User: My target is an MPN domain-containing protein from Thermoplasmata, possibly just one domain of it, and I have a 77-residue minibinder.

Target sequence: MCLKINKKVPKRERPKPGGSVRAIRKDALRLMLESSRGSLPNEFGGILRAYDGIITEVMVLPGTEQGARAALFRFSNLPSDRSVVGTVHSHPSGNYWPSGADLELFDRFGSIHLICGHPFTIDSWQAYDGRGRPRRIEVIP

Starting binder: NEEEYRRAAEELRRAFEEAKKKGVDPDDIFIIFGEDRAIFGYFNPKDEVVEVIIRVPAEDWLRLFREYARLREEMRQ

Here is the predicted structure of the unmutated complex.
Amino acid sequence: MCLKINKKVPKRERPKPGGSVRAIRKDALRLMLESSRGSLPNEFGGILRAYDGIITEVMVLPGTEQGARAALFRFSNLPSDRSVVGTVHSHPSGNYWPSGADLELFDRFGSIHLICGHPFTIDSWQAYDGRGRPRRIEVIP
Amino acid sequence: NEEEYRRAAEELRRAFEEAKKKGVDPDDIFIIFGEDRAIFGYFNPKDEVVEVIIRVPAEDWLRLFREYARLREEMRQ
């Protein structure tokens, strides 16, 4: 006698690169803030990668006297990668508001952009969309 | 653990030595932290991206980043 099994087996889900960003991992955020502090007096710059809408990876670019924007443009020609969602950079002065030059950058590089500033604590940052409008994203463990 | 960190740092140092031998500009070097690893990368002067994967848990990322920053500064001098 054969028993019928009525149970559906769920399909296995893989992390999808990119997505609408909703969160950032705390360890990634801490790295950005410490990298920003360690880059002083230079600006820190980085590229953000996400999976399932969660920022999990930071590409740390070299700090230069030319500033974070120059580094981001220099690396803008890396091969296309669907996990790339945006950018992060620091303002050594502590101001988290995008400049006009920042807005030009944001328009070119994805949908989410973080600015870190003094005193570079876990609260010393702000996220923006590609048009420079503030966004909320959750910090998760 | 401390042994895993020491291995990661040594792998990073070797990657910097290789980049230096190839004449890589320190301003063409990057590092990516994510999951349980770091990726050390640079543009080869012959036009290719080179990447070296270094296993390192997230708890050690800041420590490895500081070593990375020190080594990059040494390379500039």

Where do they meet?

Advisor: The target's site includes a strand running through Glu57, Val58, Met59 and Val60, a helix bearing Asp27, Leu31 and Glu34, and a patch around Arg74, Phe75 and Leu78. The binder pairs its first strand with the target's strand and lays its second helix alongside. All structures here are predicted, and each verdict on binding is computed from them rather than measured. Every mutant is built on, and compared with, the best design so far, the incumbent.

User: What happens with p.Ala58Asp + p.Arg66Met? The binder's helical Ala58 touches target Asp27, and its Arg66 forms a salt bridge with target Glu34.

Advisor: This mutant is a much poorer predicted binder, with no reliable placement on the target. Bringing one carboxylate up to another while removing a salt bridge could hurt twice, though the effects can't be separated.

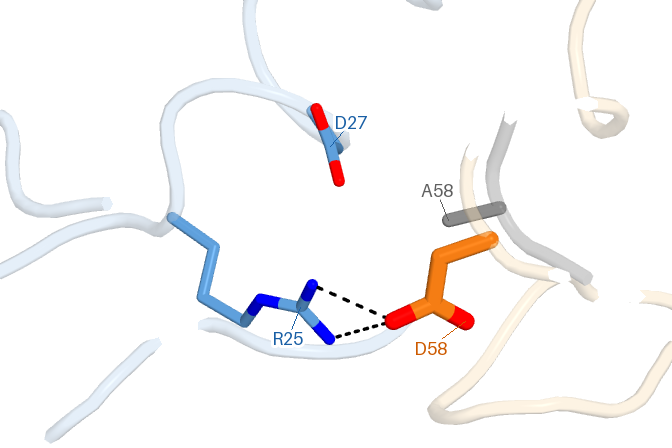
Binder swap p.Ala58Asp near target Arg25 and Asp27, with the old side chain gray, the new one orange and target residues blue. Throughout, dashed lines are the polar contacts of just the one model drawn; some don't hold up in repeat predictions, and the text doesn't count them.

User: And p.Phe33Trp + p.Arg72Pro? On the binder's first strand, Phe33 contacts target Leu31 and Val60 and makes a backbone hydrogen bond with target Val58. Its helical Arg72 meets target Pro62.

Advisor: The result is a far poorer predicted binder whose position is uncertain. Tryptophan may be too bulky here, and proline tends to disrupt helices.

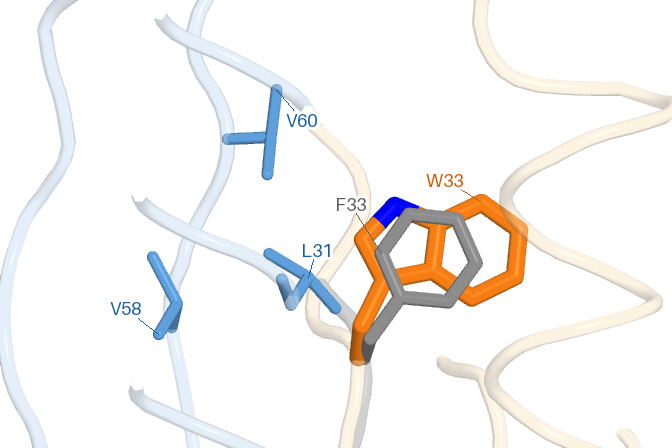
Binder swap p.Phe33Trp beside target Leu31, Val58 and Val60.

User: What about p.Ile31Trp + p.Ile32Phe? Binder Ile31 touches target Val60 and shares a backbone hydrogen bond with it, while binder Ile32 rests on target Met59.

Advisor: Together they make a much poorer predicted binder, and no convincing complex emerges. Two large rings may crowd the paired strands, where compact, branched isoleucines fit naturally.

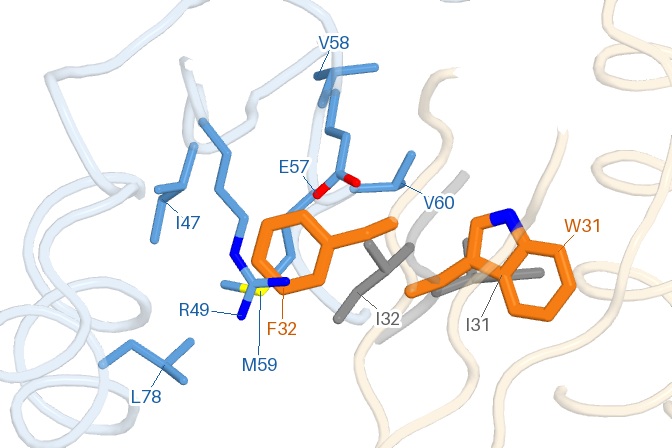
Binder swaps p.Ile31Trp + p.Ile32Phe around target Val58, Met59 and Val60.

User: How does p.Asp27Ala + p.Phe30Leu fare? The binder's loop residue Asp27 has a backbone hydrogen bond to target Arg74, and its strand residue Phe30 lies against target Met59 and Phe75.

Advisor: It is a poorer predicted binder. Both new residues keep those contacts, but binder Asp25 loses its salt bridge to target Arg74. A less acidic loop may hold that arginine less well, or leucine may fill less space than the ring.

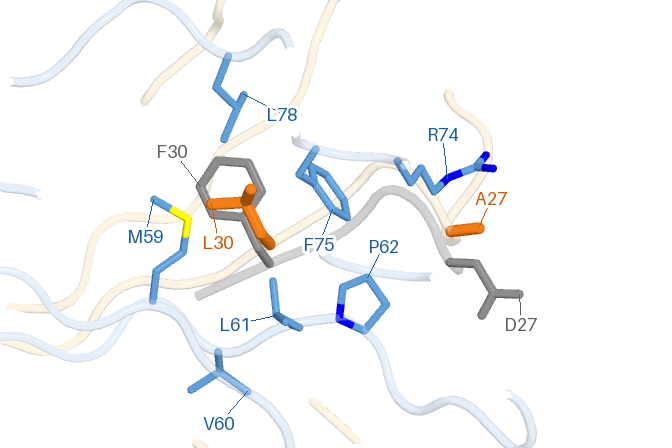
Binder swaps p.Asp27Ala + p.Phe30Leu near target Met59, Arg74 and Phe75.

User: Take p.Phe33His + p.Ala58Pro. Binder Phe33 sits against target Leu31 and Val60, and binder Ala58 against target Asp27.

Advisor: That gives a far poorer predicted binder, lacking a dependable pose. Histidine brings polarity to a greasy spot, and proline may distort the helix. Either could be responsible.

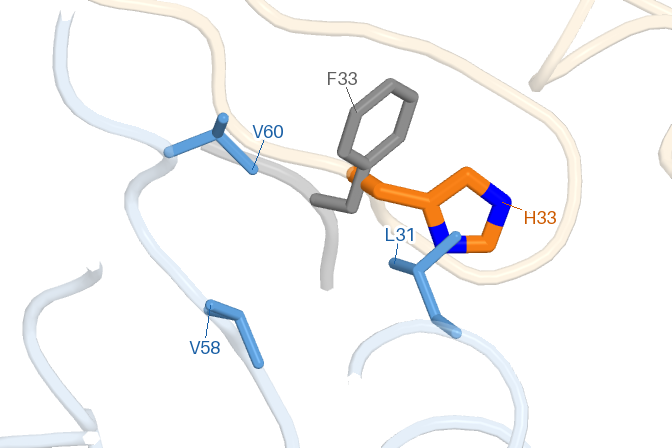
Binder swap p.Phe33His with target Leu31, Val58 and Val60.

User: What does p.Arg37Tyr do? On the binder's second strand, Arg37 forms a salt bridge with target Glu57.

Advisor: It leaves a poorer predicted binder. Tyrosine leans on target Glu57 and hydrogen bonds to it, the pose shifts, and binder Glu35 no longer sits near that like charge. Even so, a neutral hydrogen bond seems not to replace the charge pairing.

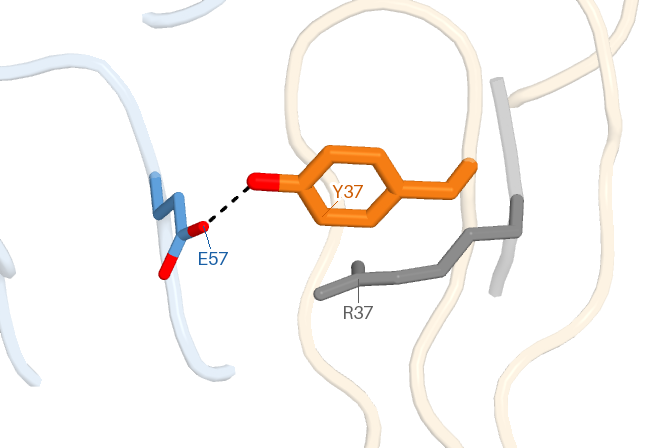
Binder swap p.Arg37Tyr next to target Glu57.

User: And p.Phe33Arg alone, replacing the binder's ring against target Leu31 and Val60?

Advisor: A much poorer predicted binder results, with no trustworthy docking. This swap is isolated, so position 33 itself matters. Burying a charge among hydrophobic side chains is probably too costly.

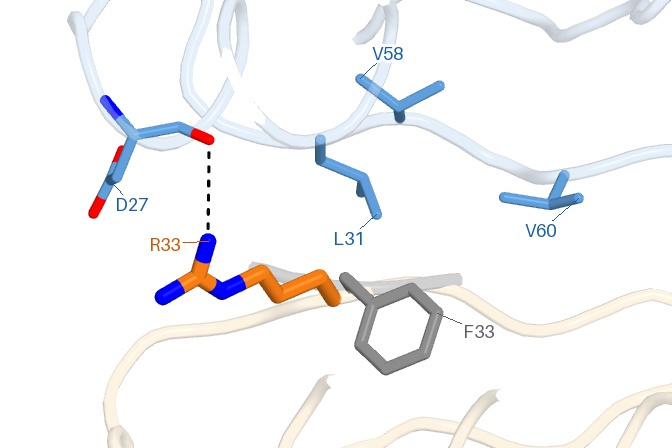
Binder swap p.Phe33Arg among target Asp27, Leu31, Val58 and Val60.

User: Consider p.Phe30Asn + p.Ile32Val. Binder Phe30 and Ile32 both touch target Met59, and the ring also reaches target Phe75.

Advisor: The mutant is a far poorer predicted binder and finds no clear position. Both side chains shrink and one turns polar, which likely strips hydrophobic cover from the target's methionine.

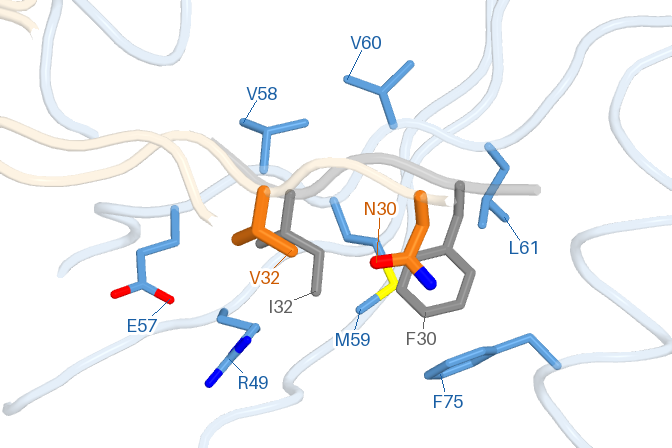
Binder swaps p.Phe30Asn + p.Ile32Val around target Met59 and Phe75.

User: What about p.Phe30Tyr, at that same binder contact with target Met59 and Phe75?

Advisor: This one is a better predicted binder and becomes the incumbent. Tyrosine keeps both contacts, presumably because it preserves the aromatic ring. The contacts don't reveal what the hydroxyl adds.

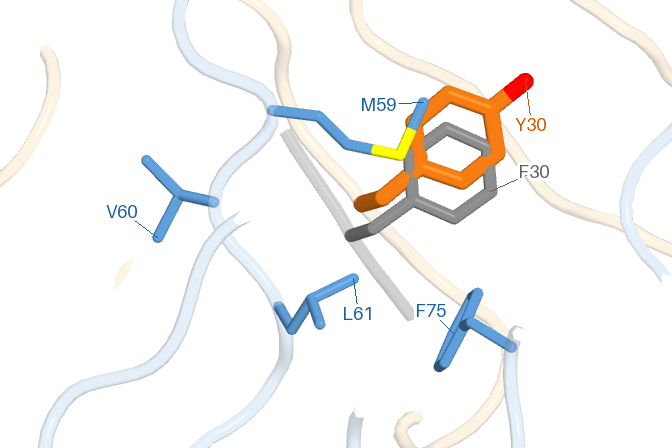
Binder swap p.Phe30Tyr against target Met59 and Phe75.

User: How about p.Gly34Asp + p.Phe65Ile? The binder's strand residue Gly34 only grazes target Thr56 and Glu57, while its helical Phe65 contacts target Ser35 and Val60.

Advisor: Compared with the incumbent, it is a much poorer predicted binder, with no settled pose. Aspartate adds bulk and negative charge beside a target glutamate, and isoleucine may fit the helix face badly. Their shares are unclear.

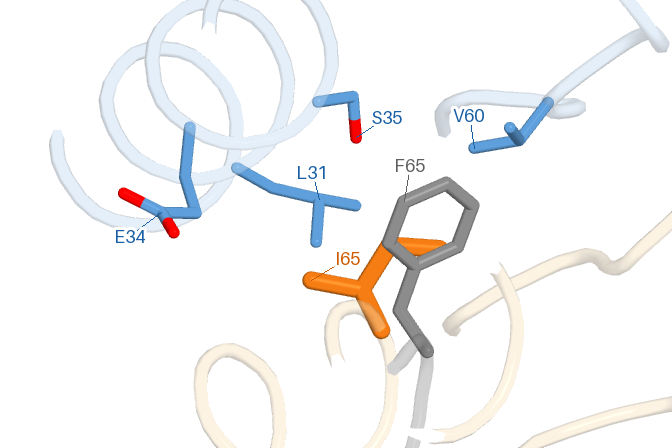
Binder swap p.Phe65Ile near target Leu31, Glu34, Ser35 and Val60.

User: What comes of p.Phe43Tyr + p.Arg72Trp? Phe43, on the binder's second strand, touches target Leu78, and binder Arg72 touches target Pro62.

Advisor: The pair yields a better predicted binder, and both swaps carry forward. Each new residue keeps its predecessor's partner. Tryptophan offers a broad face that suits a proline ring, but neither swap can be credited individually.

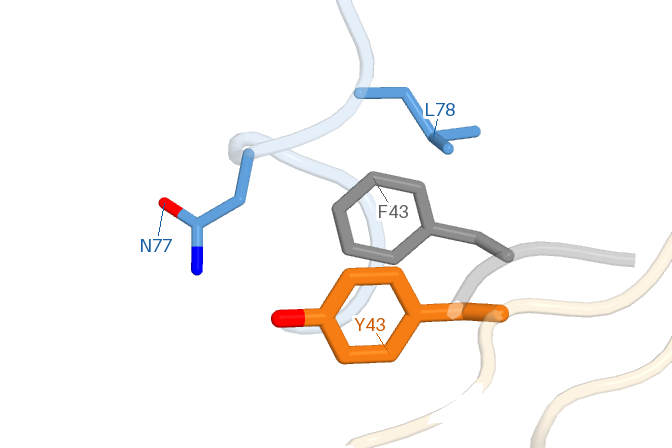
Binder swap p.Phe43Tyr beside target Asn77 and Leu78.

User: And p.Phe33Tyr? In this incumbent, binder Phe33 meets target Leu31 and keeps its backbone bond to target Val58.

Advisor: It is a far poorer predicted binder. Tyrosine retains both interactions and also touches target Val60, so the contacts don't explain the drop. Perhaps this hydrophobic spot tolerates little extra polarity or bulk, which would also fit the other replacements here.

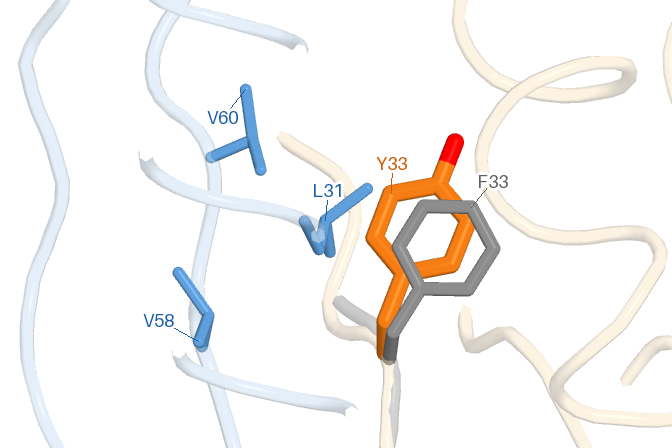
Binder swap p.Phe33Tyr facing target Leu31, Val58 and Val60.

User: What about p.Tyr30Phe + p.Ile32Pro? Binder Tyr30 now contacts target Met59, Phe75 and Leu78, and binder Ile32 contacts target Met59.

Advisor: They produce a much poorer predicted binder that can't be placed with confidence. Phenylalanine at 30 docks in the starting design, so proline is the likelier cause. It lacks a backbone NH and fits strands badly.

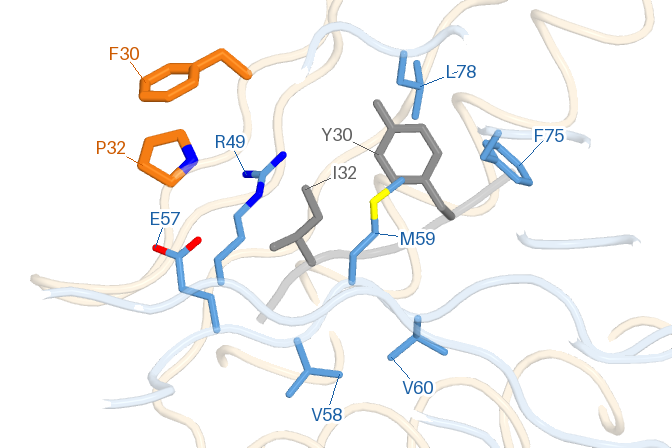
Binder swaps p.Tyr30Phe + p.Ile32Pro, overlaid on the earlier design's pose, near target Met59, Phe75 and Leu78.

User: Take p.Asp25Glu + p.Gly34Ala. The binder's loop residue Asp25 has a salt bridge to target Arg74, and its Gly34 brushes target Thr56 and Glu57.

Advisor: The outcome is a far poorer predicted binder. Binder Glu25 holds no consistent contact, Ala34 presses against target Glu57, and binder Ala58 loses target Asp27. The longer acid may miss the arginine, or even a methyl group may crowd the strands.

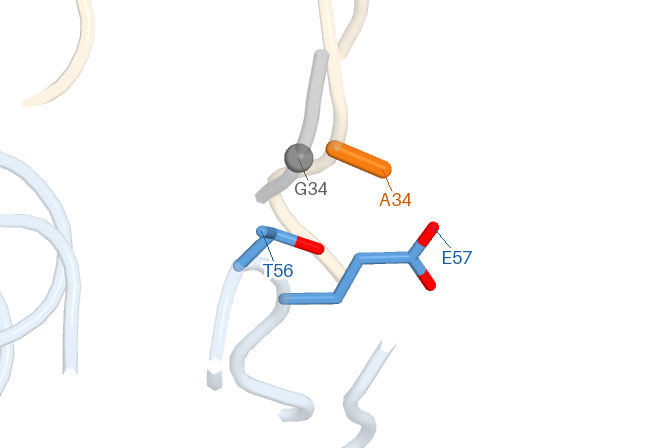
Binder swap p.Gly34Ala by target Thr56 and Glu57.

User: How does p.Asp28Ser + p.Tyr30Val do? Binder Asp28 also forms a salt bridge with target Arg74, and binder Tyr30 spans target Met59, Phe75 and Leu78.

Advisor: Here the mutant is a much poorer predicted binder. Serine makes no lasting contact, valine reaches only target Met59, and binder Asp25 loses its salt bridge too. The pose moves, bringing binder Tyr43 against target Met1 and Cys2. Losing both charge and ring probably loosens this end of the interface.

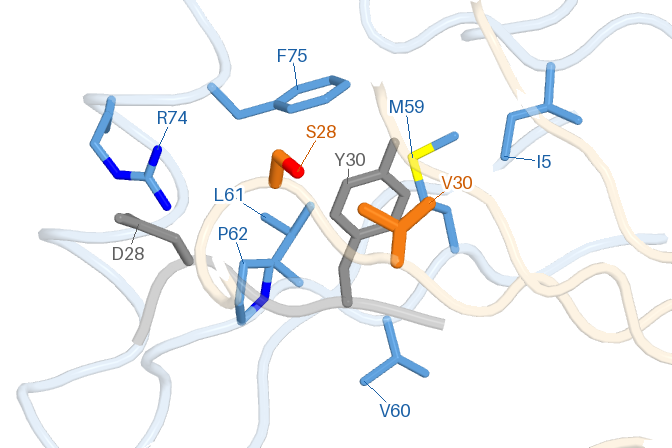
Binder swaps p.Asp28Ser + p.Tyr30Val near target Met59, Arg74 and Phe75.

User: And p.Ile32Asp + p.Tyr68Phe? Binder Ile32 lies on target Met59, while its helical Tyr68 has no regular partner on the target.

Advisor: This is a far poorer predicted binder. Binder Phe68 reaches target Pro62. Asp32 still touches target Met59 and gains a salt bridge to target Arg49, but sits near target Glu57. Repulsion and reduced hydrophobic contact may outweigh the gains.

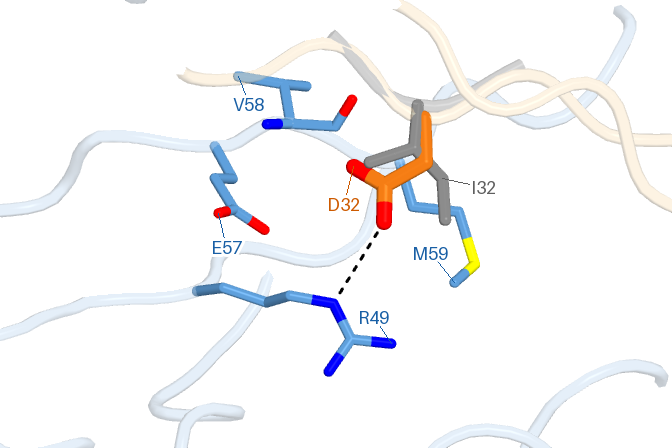
Binder swap p.Ile32Asp among target Arg49, Glu57 and Met59.

User: What of p.Ile31Phe + p.Arg66Phe? Binder Ile31 meets target Val60 through side chain and backbone, and binder Arg66 pairs with target Glu34.

Advisor: The two make a poorer predicted binder. Binder Phe31 keeps its Val60 interactions, while Phe66 trades the salt bridge for contact with target Gly38. The pose shifts and the helix gains contacts, but binder Asp25, Asp27 and Asp28 all release target Arg74. The extra packing apparently can't repay those polar losses.

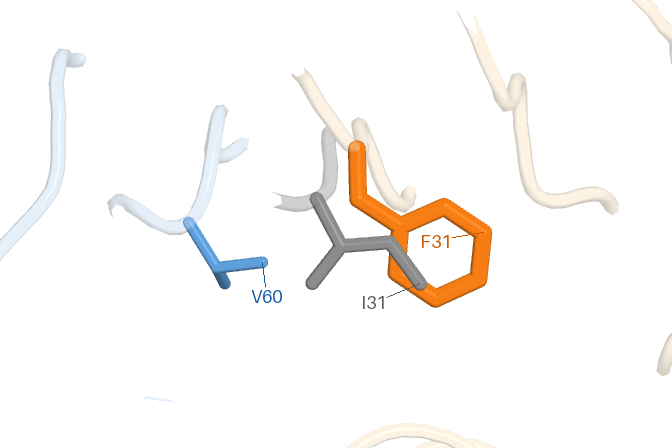
Binder swap p.Ile31Phe against target Val60.

User: What happens with p.Phe65Leu + p.Ala69Trp? Binder Phe65 currently touches target Leu31, Glu34 and Ser35. Ala69, one helical turn along, has no stable contact.

Advisor: A better predicted binder emerges and takes over as incumbent. Binder Leu65 keeps target Leu31 and Glu34, while Trp69 covers target Glu34, Ser35 and Gly38. Those small serine and glycine residues plausibly leave space for a broad ring, and leucine may help make room, though neither swap appears alone.

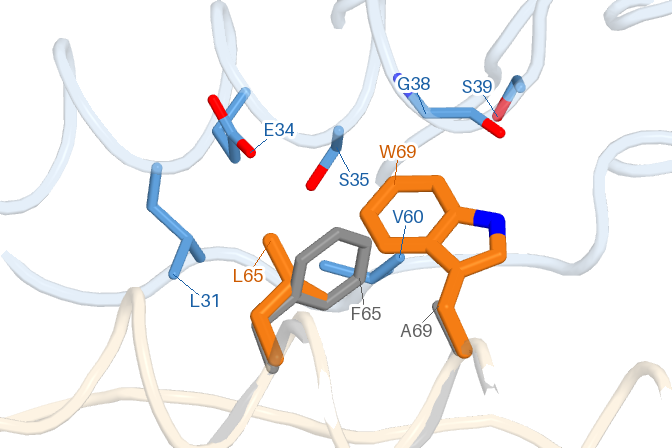
Binder swaps p.Phe65Leu + p.Ala69Trp along target Leu31, Glu34, Ser35 and Gly38.

User: And p.Asp27Glu + p.Trp61Asn? Binder Asp27 has its backbone bond to target Arg74, and its helical Trp61 contacts target Asp27 and Leu31.

Advisor: As a predicted binder it is about the same, so the incumbent stays. Binder Glu27 forms a salt bridge with target Arg74 and touches target Thr64, while Asn61 keeps only target Leu31. Binder Glu35 leaves target Glu57 for a salt bridge with target Arg25, and binder Ala58 loses its contact. Gains and losses may cancel.

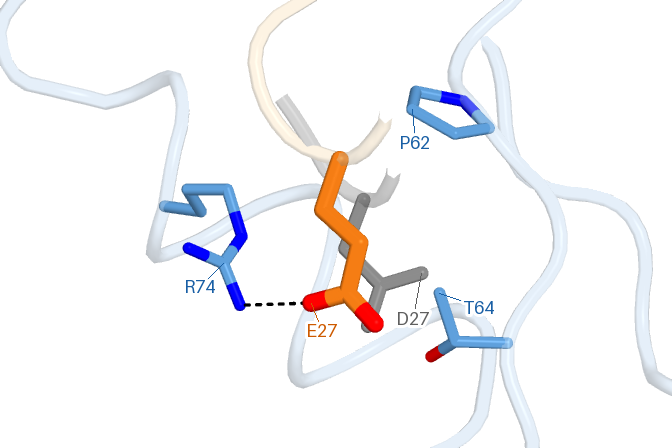
Binder swap p.Asp27Glu near target Pro62, Thr64 and Arg74.

User: Which design is best overall?

Advisor: The one carrying p.Phe30Tyr + p.Phe43Tyr + p.Phe65Leu + p.Ala69Trp + p.Arg72Trp. It is a far better predicted binder than the start, with a confidently modelled interface.

Its sequence: NEEEYRRAAEELRRAFEEAKKKGVDPDDIYIIFGEDRAIFGYYNPKDEVVEVIIRVPAEDWLRLLREYWRLWEEMRQ

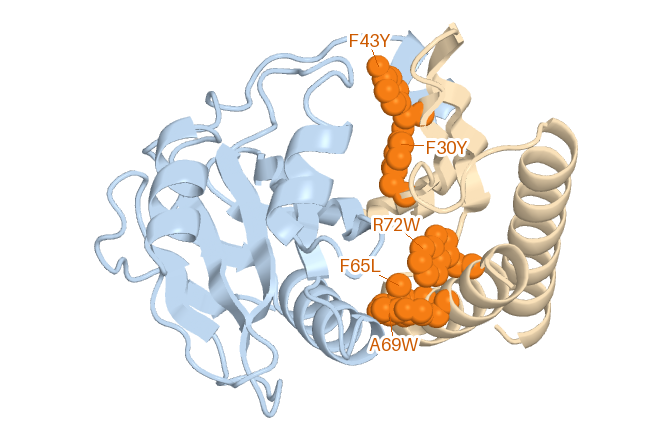
The final complex, with the target pale blue, the binder pale orange and side chains that differ from the start as orange spheres.

User: So what does this target want from a binder?

Advisor: The predictions favor a strand paired with target Val58 and Val60, carrying isoleucines at binder positions 31 and 32 and phenylalanine at 33, against target Leu31. At binder position 30 they favor an aromatic ring over target Met59 and Phe75, with tyrosine the best tried.

Around that core, they favor keeping binder Asp25 and Asp28 by target Arg74, binder Arg37 by target Glu57, and binder Arg66 by target Glu34. They also favor binder Leu65 with Trp69 along the target's helix, and binder Tyr43 with Trp72 at target Leu78 and Pro62, though the evidence for these comes in pairs.

The clearest things to avoid are a hydroxyl or positive charge at binder position 33 and losing the charge at 37. Less certainly, since those swaps come with others, the predictions disfavor prolines in the contacting strand or helix, small side chains at 30, anything larger than glycine at 34, and new acids facing target Asp27 or Glu57.